A proline in a loop of the OmpH family outer membrane protein from Dialister invisus is the landmark of this binding site. Its ring offers a small nonpolar ledge, while the rest of the site spreads over helices, strands and other loops.

The target sequence: MKLRKIAAMTLLMGMLGTAGASANGVGFVNLNEATRNHPDIQKYDRQVSDIVNKYNPQIQKEVEEAQKIKDRAAQQAFINKEIAPLQAKQQQEVTSAVTPLIQAVGNAAEQVRARRGLTVVISAPDAILAIGPNDKEVTDITAEVIAFLKK

The starting 92-residue minibinder: MSFEKVFESREEFEKAIEETAEEMRRLEEAIRNSKDKTPFIKRYSKTAVKVYNDAFFLSLLFGVPAEEVSEFLRKNGISLALFYYFLSSFLS

Modelled complex:
């Protein structure tokens, strides 16, 4: 099996419009910039590093074994049995460890959204994939979100 | 799974990632400085996904320890935590 390159997850940081909200505009948060400037980012990176180091050696070993299997059906069966469960456990632990960081950014973005009277906040790298026409400039609130996180 | 080599070595892989990350930083500046931010946000998102995909392959294909991947990503303005958080989209 080829390891696929897949499009990024969509992260929704706010609420799409309400009645009368079209006059208020769209905010933007650079999620990469916000998280890398979070005061506890080194803690989160360390927690994730520990999880990855726990699972990656066995995953790498099983990937090497899978590459030796020439029959495609047998290779897929091996991947489903020996690799996918390890990847799922790693993913579950990473999600649990990192979700509080993402929630902190989301909470900060909501505070800035409300203070500025914006209707919705989108993020990158996983912005909302569709944005309708907007008569107003997109407002970059990344610096304010970071300032809030550092309080 | 078939691991097609795009690059001959870890150094070539790292160089490609560094070049793409530099484009991310230029786009961050463009987003800050532009009145019309939407085209730069869209391009930034695509560029960031490419860095995430390439950093994933660096970690897995070359067996680079997570601490080294973290330092390499941090040098390029990306946290390990965010990278692995988004990695789950590759597995679903």
């Amino acid at each position: 099996m080829k390891l696929r390159k897949i499009a990024a997850m969509t992260l929704l940081m706010g609420m799409l419009g309400t009645a009368g909200a079209s006059a208020n505009g769209v905010g933007f948060v650079n999620l990469n910039e916000a998280t890398r400037n979070h005061p506890d980012i080194q803690k989160y990176d360390r927690q994730v590093s520990d999880i990855v180091n726990k699972y990656n050696p066995q995953i790498q070993k099983e990937v090497e074994e899978a590459q030796k299997i020439k029959d495609r059906a047998a290779q897929q069966a091996f991947i489903n049995k020996e690799i996918a469960p390890l990847q799922a456990k790693q993913q579950q632990e990473v999600t649990s460890a990192v979700t509080p960081l993402i929630q902190a950014v989301g909470n900060a973005a909501e505070q800035v959204r409300a203070r500025r009277g914006l209707t919705v906040v989108i993020s990158a790298p996983d912005a909302i994939l569709a944005i309708g026409p907007n008569d107003k400039e997109v407002t970059d609130i990344t610096a304010e979100v970071i300032a809030f996180l550092k309080k | 799974m078939s691991f097609e080599k795009v690059f001959e070595s870890r150094e070539e892989f790292e160089k490609a990632i560094e070049e793409t990350a530099e484009e991310m930083r230029r786009l961050e500046e463009a987003i800050r400085n532009s009145k019309d931010k939407t085209p730069f946000i869209k391009r930034y998102s695509k560029t960031a996904v490419k860095v995430y995909n390439d950093a994933f392959f660096l970690s897995l294909l070359f067996g680079v320890p997570a601490e080294e991947v973290s330092e390499f990503l941090r040098k390029n303005g990306i946290s390990l935590a965010l990278f692995y958080y988004f990695l789950s989209s590759f597995l679903s």

All structures and changes in binding described here were computed, and none was measured.

At the start, binder helix 2 rested S45, A48 and Y52 against that proline, target P125. Helix 1 met target F28, N30 and E33, while helices 3 and 4 lay along the target's helices.

## Step 1: F3H

Predicted engagement of the target waned with F3H. In the binder's N-terminal loop, F3 had leaned on target V63, whereas histidine found no lasting partner. Its more polar ring probably suited that nonpolar surface less well. The starting design remained the parent sequence.

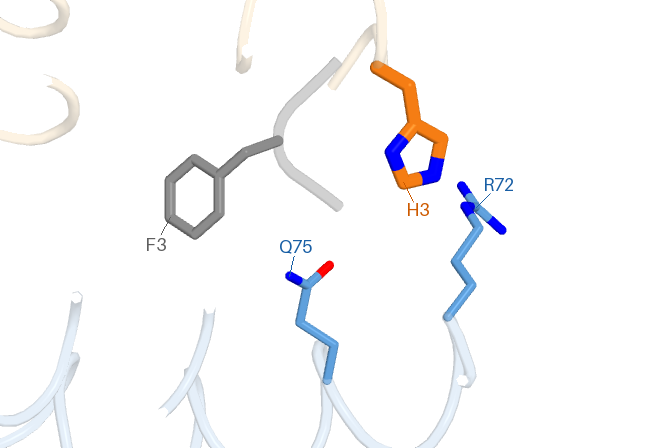
F3H near target R72 and Q75, with the old binder overlaid on the new pose, the old side chain gray, the new one orange and target residues blue. Dashes in these pictures mark polar contacts in a single prediction; some don't hold up in repeat predictions, and the text doesn't count them.

## Step 2: M1F+L80A

With M1F+L80A, affinity was predicted to increase. Binder M1 had only grazed target V63, but F1 nestled against target I79 and I83 and made a backbone hydrogen bond to Q76. In helix 4, alanine gave up leucine's packing against target D45 and V48, keeping a faint touch on D45. Covering the isoleucines plausibly helped, although this step could not divide the credit. Both substitutions entered the parent sequence.

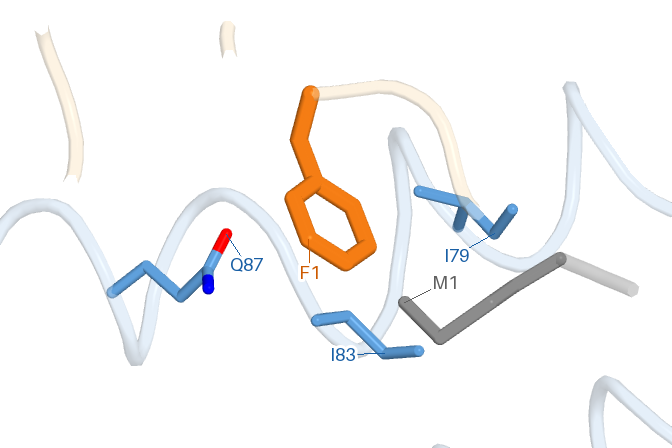
M1F beside target I79, I83 and Q87, with the old binder overlaid on the new pose.

## Step 3: S59L+L82Q

When S59L+L82Q was applied, modelled binding weakened greatly, and the binder could not be placed reliably. In the parent sequence, S59 of helix 2 had hydrogen-bonded to target N56, and L82 of helix 4 had lain against target L31 and N32. Either removing the hydroxyl or making a packing residue polar could have been responsible. Neither was kept.

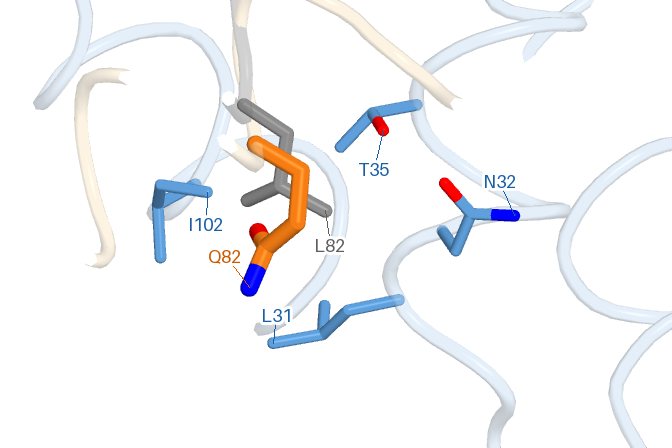
L82Q with target L31, N32, T35 and I102.

## Step 4: F1W+I31D

The predicted grip of the F1W+I31D variant loosened sharply. Tryptophan exchanged the contacts with target Q76, I79 and I83 for a hydrogen bond to Q87. In helix 1, I31 had touched target F28 and D140, while aspartate lost that packing and set a negative charge near D140. Lost nonpolar contact and repulsion may both have contributed, and the pair was dropped.

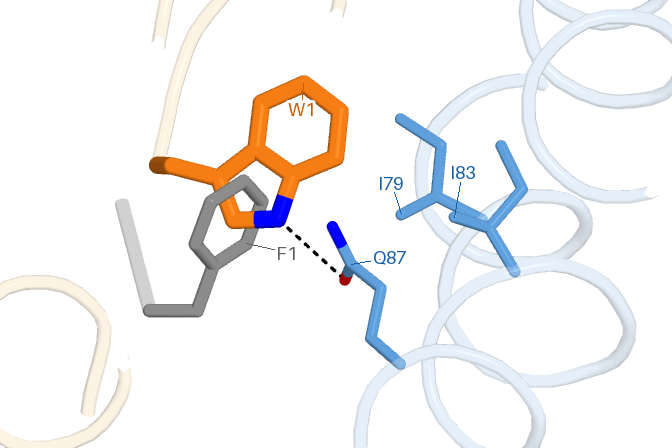
F1W beside target I79, I83 and Q87, with the old binder overlaid on the new pose.

## Step 5: F1Y

F1Y lowered computed affinity relative to the parent sequence. Like tryptophan, tyrosine hydrogen-bonded to target Q87 and left Q76, I79 and I83. This single substitution suggested that the polar bond was a poor trade for covering the isoleucines, so F1 stayed.

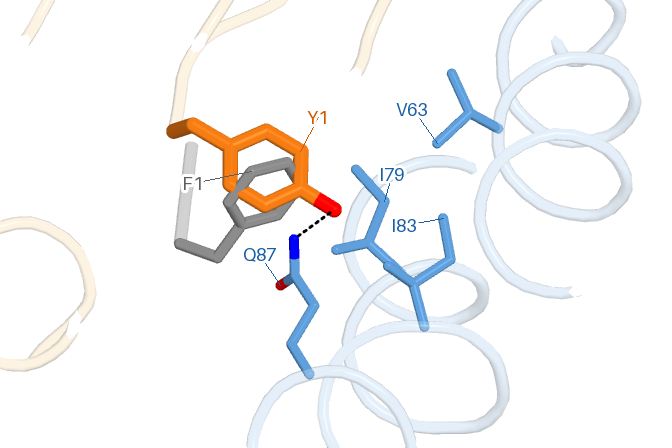
F1Y with target V63, I79, I83 and Q87.

## Step 6: K35Y+A81N

Modelled engagement waned with K35Y+A81N. In helix 4, A81 had bonded to target D45 through its backbone, and asparagine also bonded to D45 while reaching target Y44 and L101. However, loop residue 35 largely lost its contact with target E137, and binder F1 let go of target Q76 and I83. The losses apparently outweighed the gains, and both substitutions were discarded.

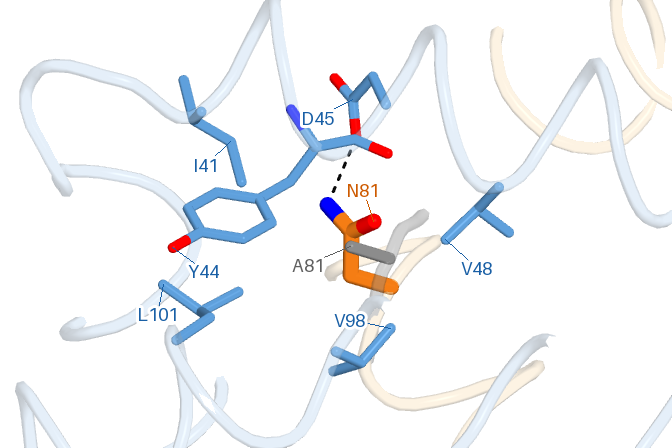
A81N among target Y44, D45, V98 and L101.

## Step 7: D36K

With D36K, affinity was expected to increase. Binder loop residue D36 had brushed target K136, and lysine had no lasting partner, so direct contacts did not explain the gain. The effect may have been indirect, since binder K42 now met target L129 and binder Y44 regained target A124, though other contacts lapsed. K36 joined the parent sequence.

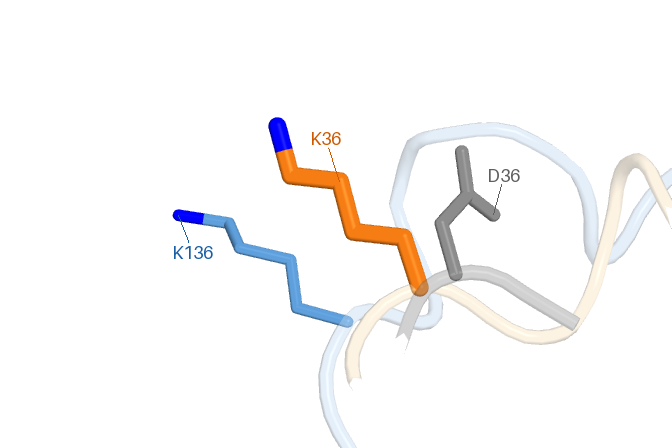
D36K near target K136.

## Step 8: L61H+S92Q

Applying L61H+S92Q weakened predicted binding. Position 61 in helix 2 lost a faint contact with target Q60, and the C-terminal glutamine only skimmed target Q91. The binder also shifted, separating its K42 from target L129 and its S59 from target N56, which may have mattered more. The pair was not retained.

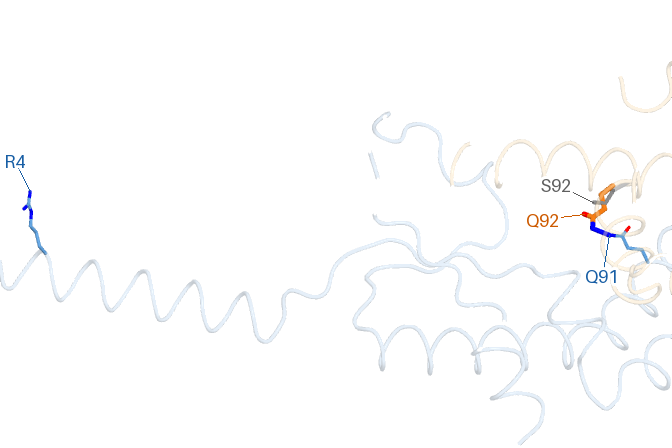
S92Q with target R4 and Q91.

## Step 9: F3L+S88L

The computed grip of the F3L+S88L variant loosened drastically, leaving no trustworthy model of the complex. Binder F3 had by now no steady partner, but S88, in the C-terminal loop, had touched target Q91 and hydrogen-bonded to T95. Losing that hydroxyl was one possible cause, though not an isolated one. The parent sequence stood.

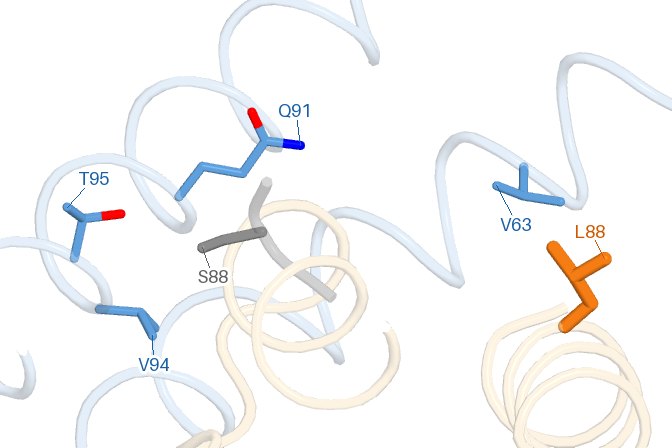
S88L near target Q91, V94 and T95, with the variant overlaid on the earlier pose.

## Step 10: F3L+S70I

F3L+S70I raised predicted affinity relative to the parent sequence. Binder L3 settled against target Q75 and I79, beside the patch used by F1. In helix 3, where serine had scarcely reached target S49, isoleucine pressed against both D45 and S49. Either gain in packing could have helped, and F3L was evidently not harmful in every setting. Both were carried forward.

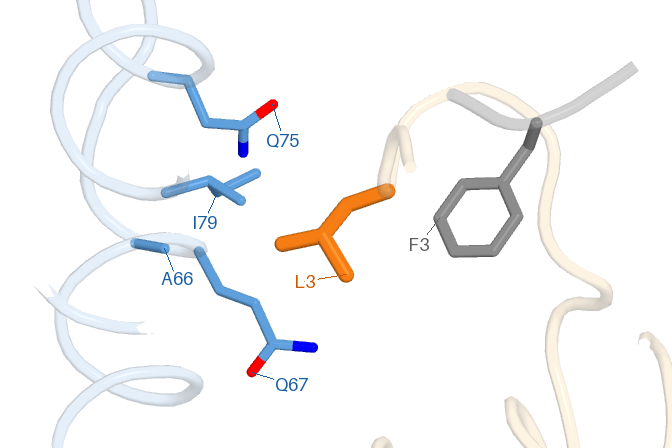
F3L among target A66, Q67, Q75 and I79, with the old binder overlaid on the new pose.

## Step 11: A66G+S88L

Engagement by the A66G+S88L variant was predicted to wane. In helix 3, glycine kept the backbone bond to target N53 but lacked the methyl group that had met target S49 and V52. Binder L88 gained contacts with target Q90, Q91 and V94, where serine had become idle, yet binder Y84 lost its backbone bond to Q91. Either loss could have contributed, and neither substitution was kept.

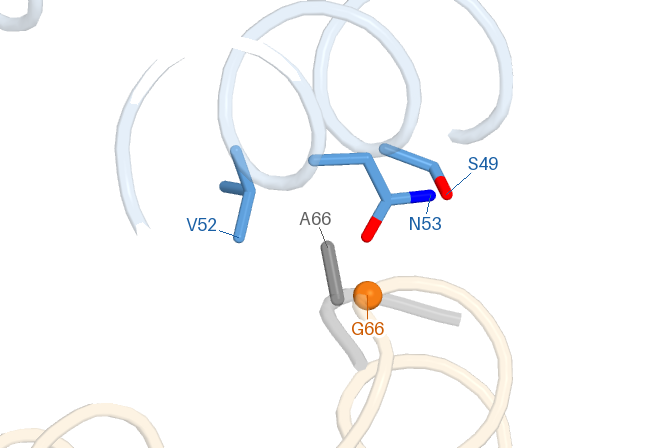
A66G with target S49, V52 and N53.

## Step 12: A80L

With the reversion A80L, expected affinity fell steeply. Leucine again lay against target D45, but binder I70 lost that same partner and binder F86 lost target P125. The larger side chain probably disturbed how helices 3 and 4 sat on the target. Tested alone in this background, alanine was clearly preferred, and it stayed.

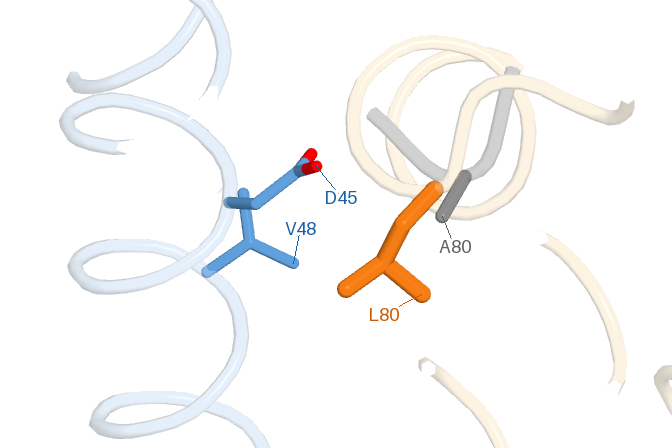
A80L beside target D45 and V48.

## Step 13: F13A+A66G

When F13A+A66G was applied, modelled binding persisted almost unchanged. Position 13 in helix 1 had no regular target contact in either form. Binder G66 lost alanine's packing and its bond to target N53, merely brushing V52 and N56. This tolerance hinted that S88L had been the greater liability in step 11. The parent sequence was retained.

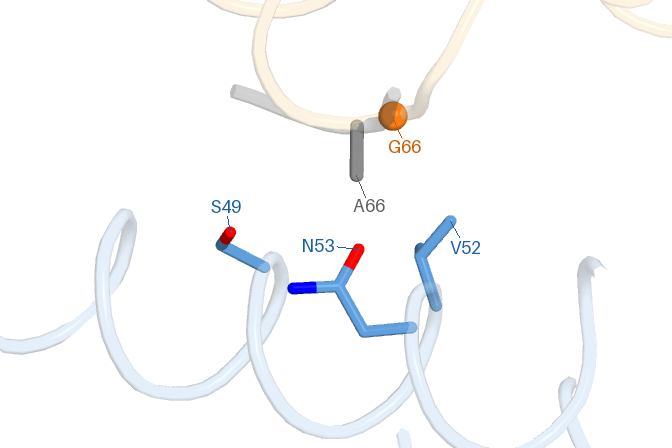
A66G beside target S49, V52 and N53.

## Step 14: L82W

The predicted grip of the L82W variant loosened markedly. Tryptophan kept leucine's contacts with target L31 and N32 and added T35, but binder A48 and Y52 both left target P125. The bulky ring probably wedged helix 2 away from the proline, and L82 was kept.

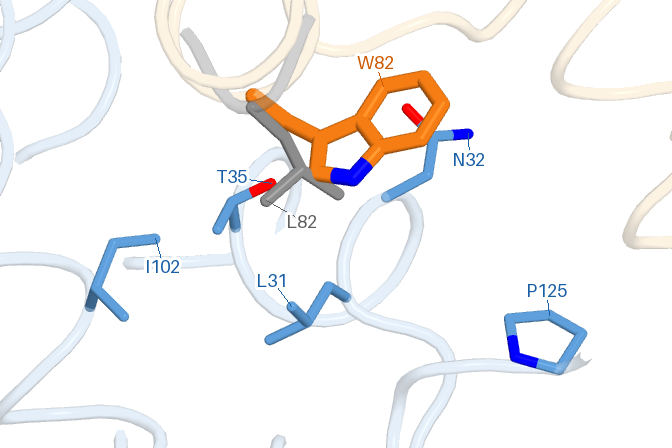
L82W among target L31, N32, T35, I102 and P125.

## Step 15: K36N+A80H

K36N+A80H left computed affinity far below that of the parent sequence. Asparagine lost lysine's light touch on target D135. Histidine hydrogen-bonded to target D45 and reached V48, while contacts with target Q76, A124 and L129 disappeared elsewhere. Crowding at position 80 would fit step 12, although K36N could have shared the blame. Both were rejected.

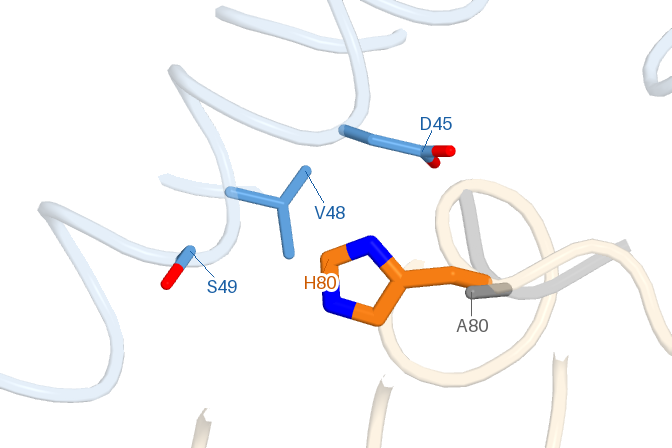
A80H with target D45, V48 and S49.

## Step 16: E28L+S79L

Predicted engagement waned severely with E28L+S79L, and no dependable binding arrangement emerged. In helix 1, E28 had hydrogen-bonded to target N30 despite lying near the like-charged E33. Binder loop residue S79 had bonded to target N32 and T35 and rested against R36. Leucine side chains cannot form hydrogen bonds, which probably mattered at one or both positions. Neither was adopted.

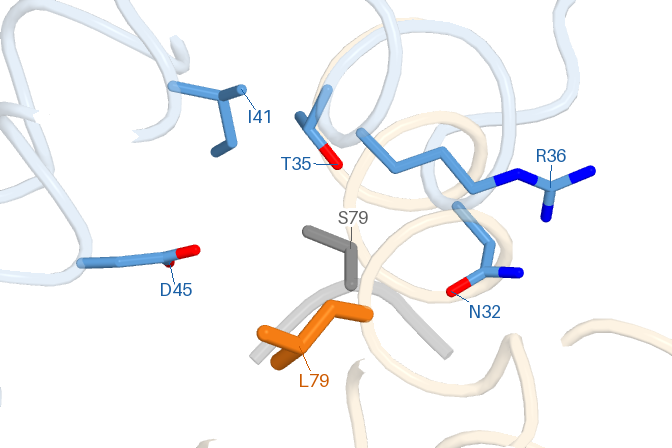
S79L near target N32, T35 and R36, with the variant overlaid on the earlier pose.

## What the target wants

The best design carried M1F+F3L+D36K+S70I+L80A and was predicted to bind far better than the start, with a confidently modelled interface.

Its sequence: FSLEKVFESREEFEKAIEETAEEMRRLEEAIRNSKKKTPFIKRYSKTAVKVYNDAFFLSLLFGVPAEEVIEFLRKNGISAALFYYFLSSFLS

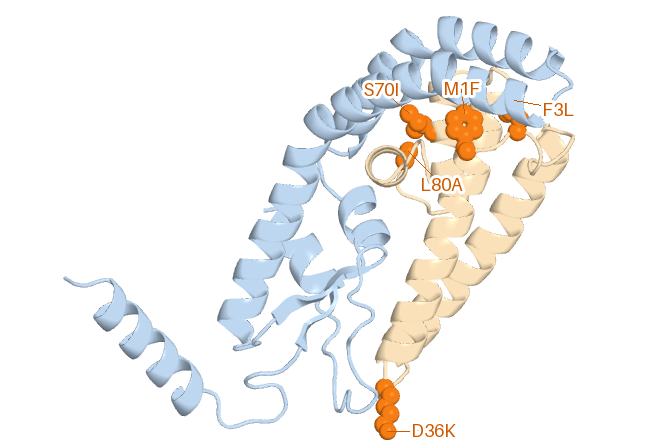
The final complex, with the target pale blue, the binder pale orange and side chains that differ from the start as orange spheres.

The predictions favored nonpolar residues at the binder's N-terminus, with phenylalanine at position 1 over target I79 and I83. Leucine at 3, against target Q75 and I79, was favored jointly with isoleucine at 70, against target D45 and S49. Helix 4 did best with a small alanine at 80 and a medium-sized leucine at 82, leaving binder S45, A48, Y52 and F86 gathered around target P125. Lysine at 36 helped for reasons the contacts left unclear.

They also favored keeping the hydrogen-bonding E28, S59 and S79, along with S88, although these were changed only in paired substitutions. The choices to avoid were hydrogen-bonding rings at position 1, histidine at 3, extra bulk at 80 or 82, and probably an acid at 31 near target D140. Added local contacts often came with weaker predicted binding when established contacts elsewhere were lost.